Designing an antibody against an HMA domain

The target is a protein from Acetobacteraceae that contains a heavy-metal-associated (HMA) domain.

Target sequence: MRFKIPNMACGGCAKGVTATVREVDPNAVVQVDLEQREVAVETKAADADTLDRALRDAGWKSERLAA

Starting antibody Fv: VH: QVQLVQSGAEVKKPGASVKVSCKASGYTSTYANVHWVRQAPGQGLEWMGYIYIRIGDTNYHQNFKDRVTMTRDTSISTAYMELSRLRSDDTAVYYCARQELFYGDGDYFVPWGQGTTVTVSS VL: DIVMSQSPSSLSASVGDRVTITCKSSQSLYSRDYNANLLAWYQQKPGKSPKLLIYWASYRVSGVPDRFSGSGSGTDFTLTISSLQPEDFATYYCQQDDDSSTFGQGTKLEIK

Computed backbone of the complex, before any changes:
């Protein structure tokens, strides 16, 4: 599943997004594209609505991408 | 920007423990790691570990894992580092550094505390 | 542990000089998760806390003068000061900054 995060502007932000996702699933595979402000998440423990909620609760302006 | 104020200097005997505090001021969230780094007199920087403030998870350097405890109190925006079984070679300045995990549209910045001198002598 | 080796250990230079400090890691600092090299540069003046200059090898922190630049990848990294100023005399540290961290031993930059 993939998310656009317009306010992920820096390396610290990228670490923060990763930390937020791994708070939901510590075993999640997280790949950040800072240039596109996108994150790809592979998880067996959480669905996209749960991840989106966690990201938004932390202050990230996340939007789920269709693919 | 967030400012970090650490507790005052400590003089300890070998075998004792020391607990250093690091209080964040300004507008802060719990989405942060607080790192602890020490510097012996005339020496370089030595990373000790971090605590994730929001949930209290820790990651310690192996050299300190048996003797260090990092905690926090989110109600007063304060992180703590406790080092037990002190030795004379633990004499150093101990710094906290705050790695924010949310900057929003803000600029990246990693503030450091002023340092806390811990002297261990017989 | 990743070993971080800086060169030189100390250096004398004059105001206006171009200065280059190198850092070599025992392992690649490239992270596929971030598509970046997780290497930072710090400046420390006597009696003061360290100050972050550069992160992810080449990203300058806001407010850091543009005479400071970082480059390199993998295991070999460089901090360059293009025209040395009086306030730049300090000790410089590289840092491997992943989930755990390691600092280099430092490079002391002194006035000639």
């Amino acid at each position: 599943m993939r998310f656009k995060i317009p306010n992920m502007a820096c390396g610290g932000c990228a670490k923060g997004v990763t930390a937020t996702v791994r708070e939901v699933d510590p075993n999640a595979v997280v790949q950040v594209d800072l240039e596109q402000r996108e994150v790809a998440v592979e998880t067996k423990a959480a669905d996209a609505d749960t991840l989106d909620r966690a990201l938004r609760d932390a202050g990230w302006k996340s939007e789920r991408l269709a693919a | 920007q967030v400012q970090l104020v650490q507790s005052g200097a400590e003089v300890k005997k070998p075998g004792a423990s020391v607990k250093v505090s690091c209080k964040a001021s300004g507008y802060t969230s719990t989405y942060a790691n607080v790192h602890w780094v020490r510097q012996a007199p005339g020496q370089g920087l030595e990373w000790m570990g971090y605590i994730y403030i929001r949930i209290g998870d820790t990651n310690y350097h192996q050299n300190f894992k048996d003797r260090v405890t990092m905690t926090r109190d989110t109600s007063i925006s304060t992180a703590y580092m406790e080092l037990s079984r002190l030795r004379s070679d633990d004499t150093a300045v101990y710094y906290c550094a705050r790695q924010e995990l949310f900057y929003g549209d803000g600029d990246y910045f990693v503030p450091w505390g002023q340092g806390t001198t811990v002297t261990v002598s017989s | 542990d990743i070993v971080m080796s800086q060169s030189p250990s100390s250096l004398s230079a004059s105001v206006g000089d171009r200065v280059t400090i190198t850092c070599k890691s025992s392992q690649s600092l490239y992270s596929r998760d971030y598509n970046a090299n997780l290497l930072a540069w710090y400046q420390q003046k006597p009696g003061k806390s360290p100050k972050l200059l550069i992160y992810w090898a080449s990203y300058r922190v806001s407010g850091v003068p543009d005479r400071f630049s970082g480059s390199g990848s993998g295991t070999d990294f460089t901090l360059t000061i293009s025209s040395l100023q009086p306030e730049d005399f300090a000790t410089y540290y590289c840092q491997q900054d992943d989930d755990s961290s390691t600092f280099g031993q430092g490079t002391k930059l002194e006035i000639k």

The site centres on a helix running from G11 to E23, which carries the charged residues K15, R22 and E23. Around it lie C10, the stretch from V30 to L34, and a patch from A58 to W60.

Target residues have no prefix, while H: and L: mark the antibody's heavy and light chains, each numbered sequentially. Every structure and binding outcome here is computed rather than measured. Each round tests one replacement against the baseline, the best design so far.

Round 1. Problem: In CDR-L1, L:D33 forms a salt bridge with R22 and a backbone hydrogen bond with V32. What does L:D33T do? Solution: Predicted binding is greatly improved, and this becomes the baseline. Threonine keeps the V32 bond, rests against V30 and hydrogen-bonds to its backbone, while L:Y34 gains contact with T18. A close fit along this strand seems to outweigh the salt bridge.

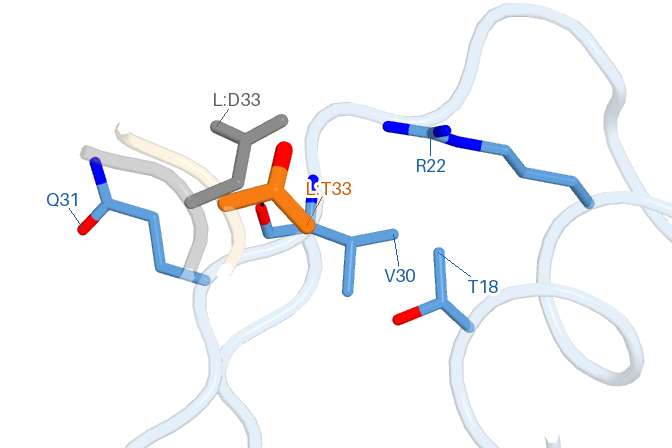
L:D33T near T18, R22, V30 and Q31, with the old side chain gray, the new one orange and target residues blue. The close-ups each come from a single predicted structure, whose polar contacts are dashed; the description keeps to bonds found in a majority of the models.

Round 2. Problem: L:T33 now touches V30 and bonds to the backbones of V30 and V32. How does L:T33I compare? Solution: It is expected to be a weaker binder, so threonine stays. Isoleucine keeps the packing and the V32 bond, and L:Y34 gains a hydrogen bond to T18, but the V30 bond disappears. A small, neutral, polar side chain probably fits better.

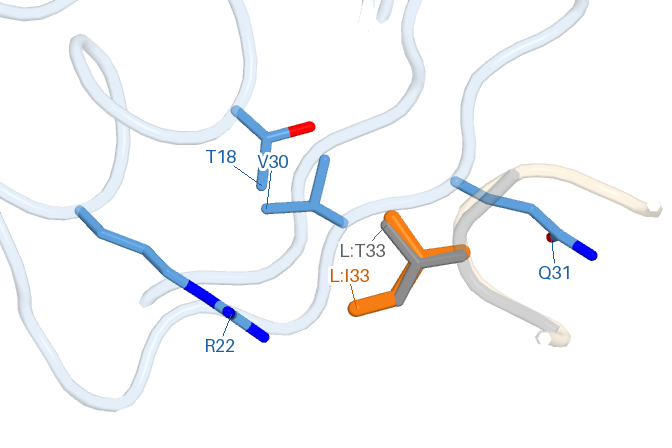
L:T33I near T18, R22, V30 and Q31.

Round 3. Problem: H:Q99 in CDR-H3 lies against K15. What follows from H:Q99D? Solution: Predicted binding is essentially unchanged, and the baseline stands. Aspartate forms a salt bridge with K15, but H:L101 loses contact with G16. The short acid may gain about as much as it disturbs.

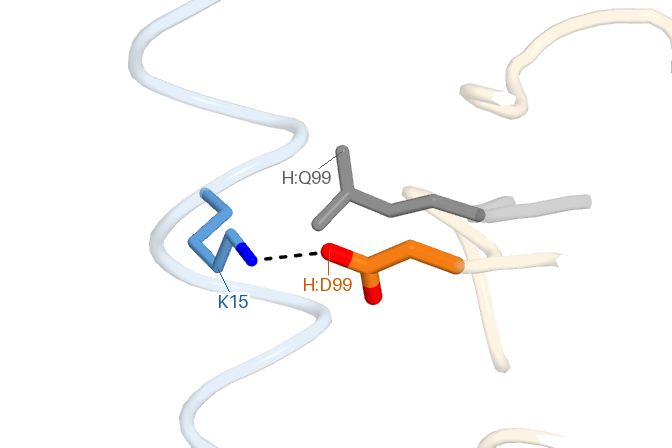
H:Q99D beside K15.

Round 4. Problem: The framework residue L:Y55 only grazes C10 and G11. What happens with L:Y55K? Solution: Predicted binding is sharply reduced, and tyrosine stays. The complex cannot be modelled reliably, so there are no new contacts to interpret. The ring may support the interface more than its light touch suggests.

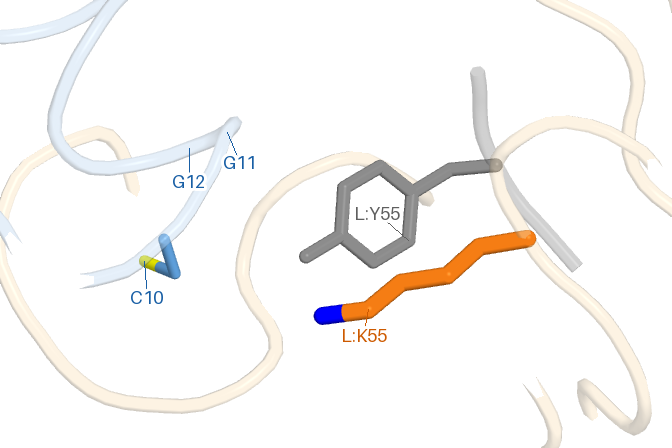
L:Y55K with C10, G11 and G12.

Round 5. Problem: H:R54 in CDR-H2 presses against E23 and forms a salt bridge with it. How does H:R54H fare? Solution: A weaker binder is expected, and the replacement is dropped. Histidine scarcely reaches E23, and is probably too short and too rarely charged to stand in for arginine.

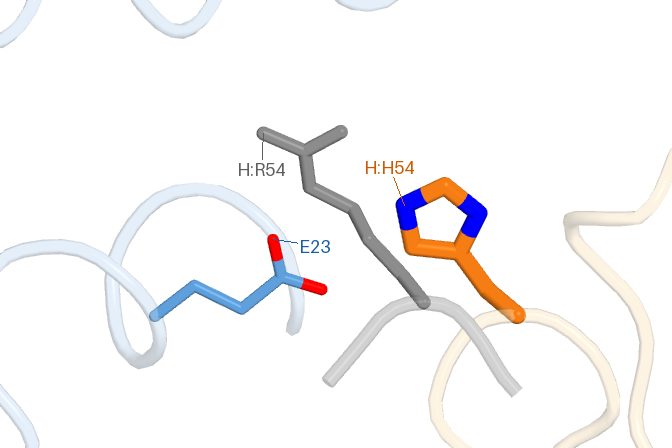
H:R54H beside E23.

Round 6. Problem: L:Y34 in CDR-L1 nestles among A14, K15, T18 and V32. What is the effect of L:Y34L? Solution: The variant is expected to be a much weaker binder and is set aside. No trustworthy bound arrangement emerges. Leucine plausibly cannot span the space between helix and strand as the broad ring does.

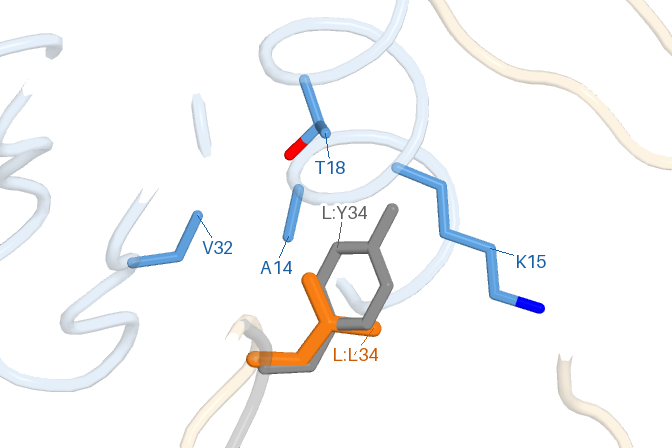
L:Y34L with A14, K15, T18 and V32.

Round 7. Problem: H:Y31 in CDR-H1 covers A58. What comes of H:Y31K? Solution: Predicted binding is reduced, so the baseline holds. Lysine only brushes A58, and H:I55 loses contact with E23. A flat ring likely covers this small nonpolar residue better than a flexible, charged chain.

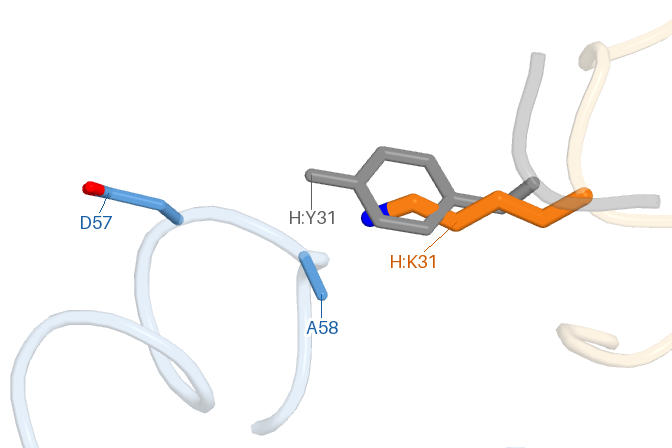
H:Y31K near D57 and A58.

Round 8. Problem: H:D105 in CDR-H3 has no lasting contact with the target. Does H:D105Y change anything? Solution: It reduces predicted binding, and aspartate stays. Tyrosine finds no steady partner either, while H:Y103 gains contact with N7 and H:I55 loses E23. These shifts do not clearly explain the result.

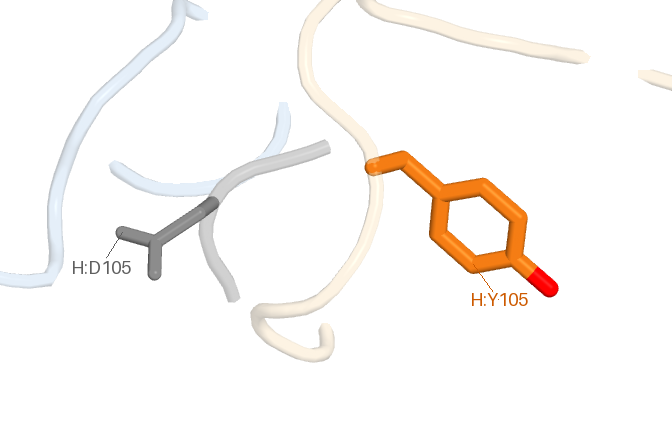
H:D105Y, with the old binder overlaid on the new pose and no target residue close enough to draw.

Round 9. Problem: H:Y52 in CDR-H2 hydrogen-bonds to E23. Where does H:Y52R lead? Solution: Predicted binding stays about the same, and tyrosine is kept. Arginine makes only glancing contact with E23. Placing an opposite charge nearby does not guarantee a salt bridge.

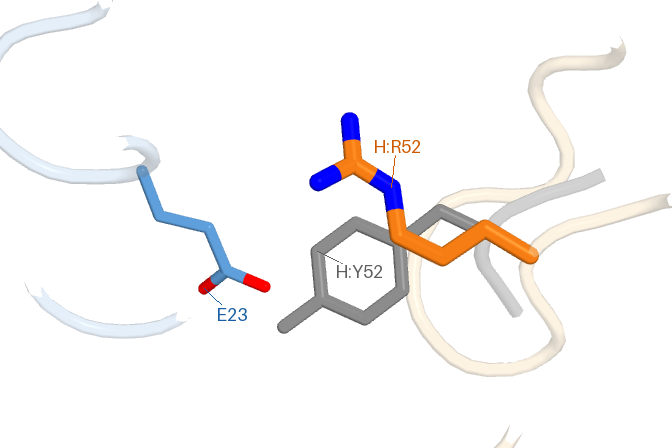
H:Y52R beside E23.

Round 10. Problem: H:Q99 still rests against K15. What about H:Q99E? Solution: This is expected to be a stronger binder and becomes the baseline. Glutamate forms a salt bridge with K15, and H:Y52 gains packing against E23. Aspartate makes the bridge too, so the advantage probably lies in adding charge while keeping glutamine's reach.

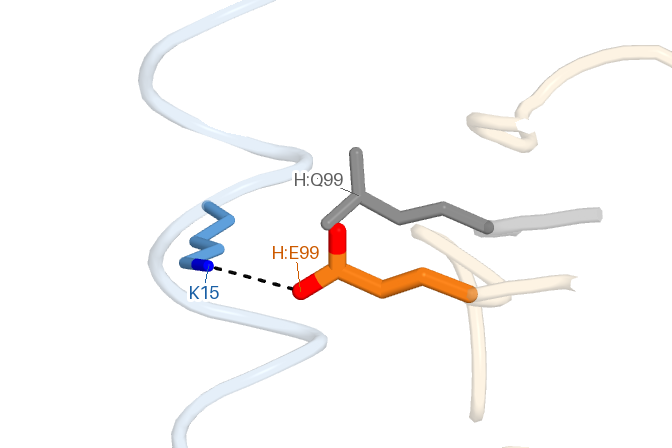
H:Q99E beside K15.

Round 11. Problem: H:R54 meets E23 through both packing and charge. What does H:R54Y do? Solution: Predicted binding is greatly reduced, so arginine remains. Tyrosine lies against E23 without a salt bridge, and H:I55 loses its contact there, though L:Y59 picks up L34. Together with histidine, this suggests that the position needs a positive charge.

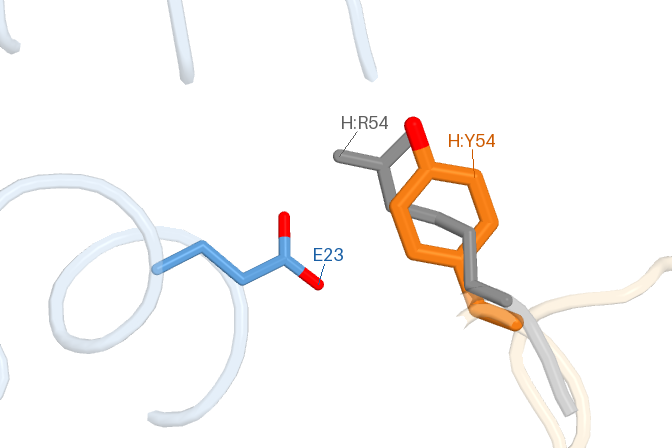
H:R54Y beside E23.

Round 12. Problem: L:W56 in CDR-L2 spreads across G11, A14 and L34. How does L:W56R compare? Solution: A far weaker binder is expected, and tryptophan stays. Arginine retains only the G11 contact. This nonpolar patch appears to suit a wide ring much better than a narrow, charged side chain.

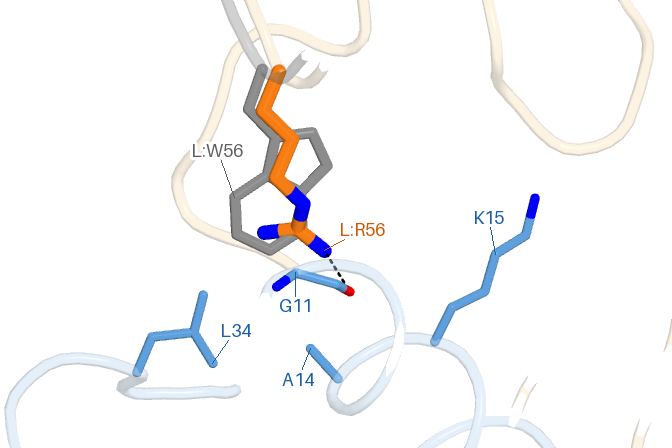
L:W56R with G11, A14, K15 and L34.

Round 13. Problem: H:Y103 in CDR-H3 sits against C10, G12 and C13. What happens with H:Y103S? Solution: Predicted binding is improved, and serine joins the baseline. It only skims C10 and C13, and L:T33 loses its hydrogen bond to V30, so the contacts do not explain the gain. Perhaps a smaller residue lets the loop settle more comfortably.

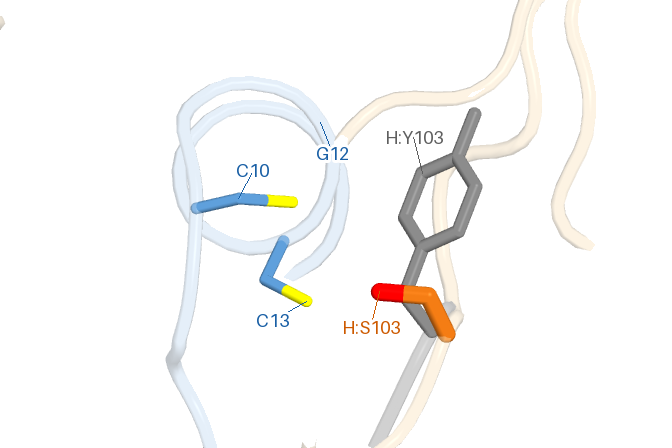
H:Y103S near C10, G12 and C13.

Round 14. Problem: H:G106 in CDR-H3 lightly touches A9 and C10. What is the effect of H:G106D? Solution: The replacement leaves predicted binding roughly unchanged and is not kept. Aspartate touches the same pair just as lightly, suggesting room to spare. The bond from L:T33 to V30 returns, so that bond alone may count for little.

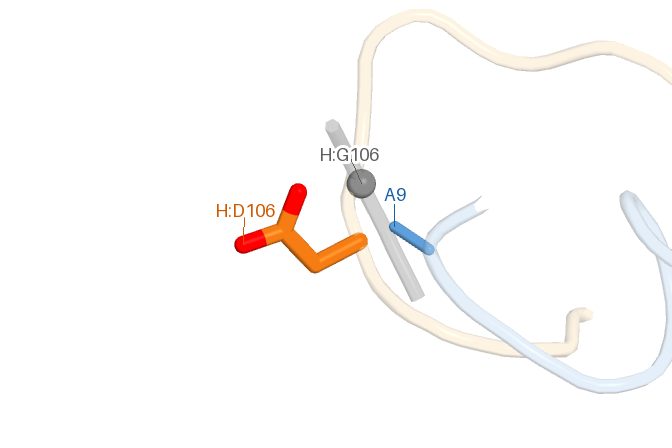
H:G106D beside A9.

Round 15. Problem: H:Y108 in CDR-H3 leans on C10 and G12. How does H:Y108M fare? Solution: Predicted binding is about level with the baseline, which keeps its tyrosine. Methionine contacts C10 and G11, apparently supplying comparable packing without a ring.

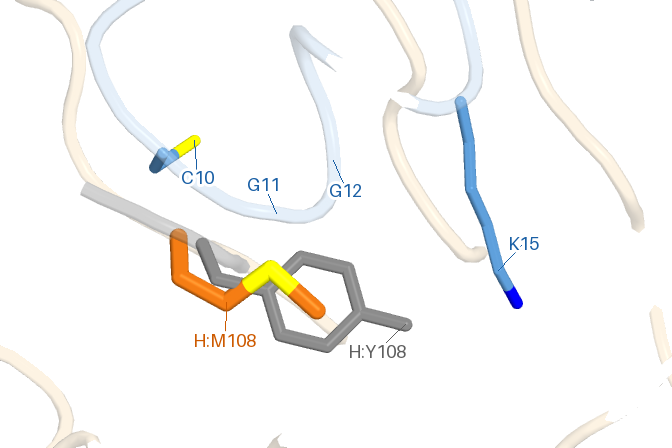
H:Y108M with C10, G11, G12 and K15.

Round 16. Problem: H:L101 in CDR-H3 lies along K15. What follows from H:L101Q? Solution: The variant is expected to be a weaker binder, so leucine stays. Glutamine shifts to G16, and H:Y52 loses contact with A19. Nonpolar leucine probably makes a better neighbour for the hydrocarbon stem of K15.

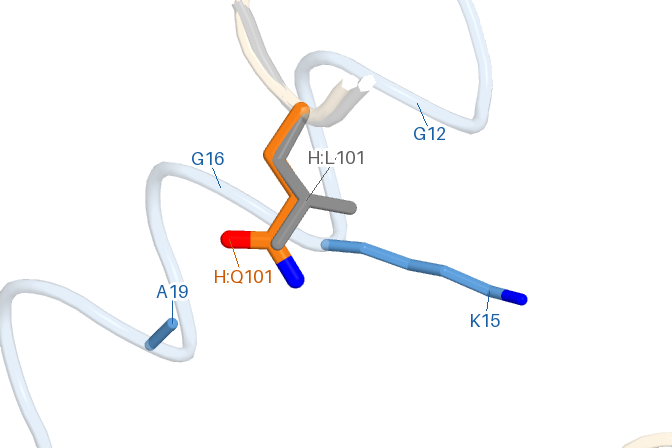
H:L101Q with G12, K15, G16 and A19.

The best design carries L:D33T, H:Q99E and H:Y103S, and is expected to be a much stronger binder than the start, with a confidently modelled interface.

Final design: VH: QVQLVQSGAEVKKPGASVKVSCKASGYTSTYANVHWVRQAPGQGLEWMGYIYIRIGDTNYHQNFKDRVTMTRDTSISTAYMELSRLRSDDTAVYYCAREELFSGDGDYFVPWGQGTTVTVSS VL: DIVMSQSPSSLSASVGDRVTITCKSSQSLYSRTYNANLLAWYQQKPGKSPKLLIYWASYRVSGVPDRFSGSGSGTDFTLTISSLQPEDFATYYCQQDDDSSTFGQGTKLEIK

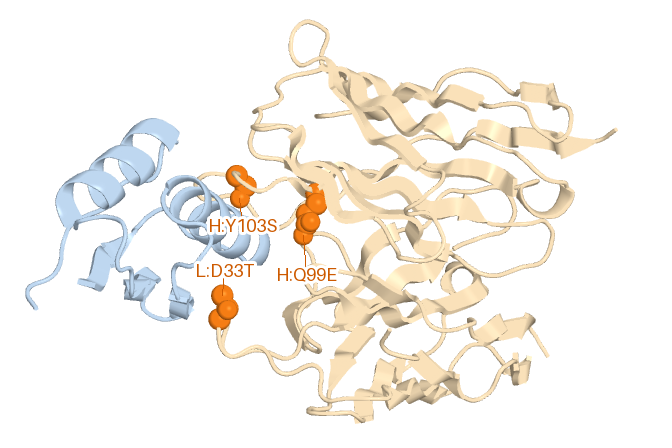
The final complex, with the target pale blue, the binder pale orange and side chains that differ from the start as orange spheres.

What does this target want? The predictions favor long, oppositely charged partners for two residues on its helix: glutamate at H:99 for K15, and arginine at H:54 for E23. K15 also meets a nonpolar leucine at H:101 and forms a second salt bridge with L:D97, which is untested.

They also favor aromatic rings at L:34, L:55 and L:56, around the start of the helix and the neighbouring strand, and at H:31 over A58. H:F102, also untested, covers G59 and W60. Small polar residues do best among those tried at L:33 and H:103, while H:52, H:106 and H:108 each tolerate the one replacement tested.

The predictions argue against trading those favored rings for charged or smaller side chains, removing the positive charge at H:54, making H:101 polar, or placing a bulky tyrosine at H:103 or H:105.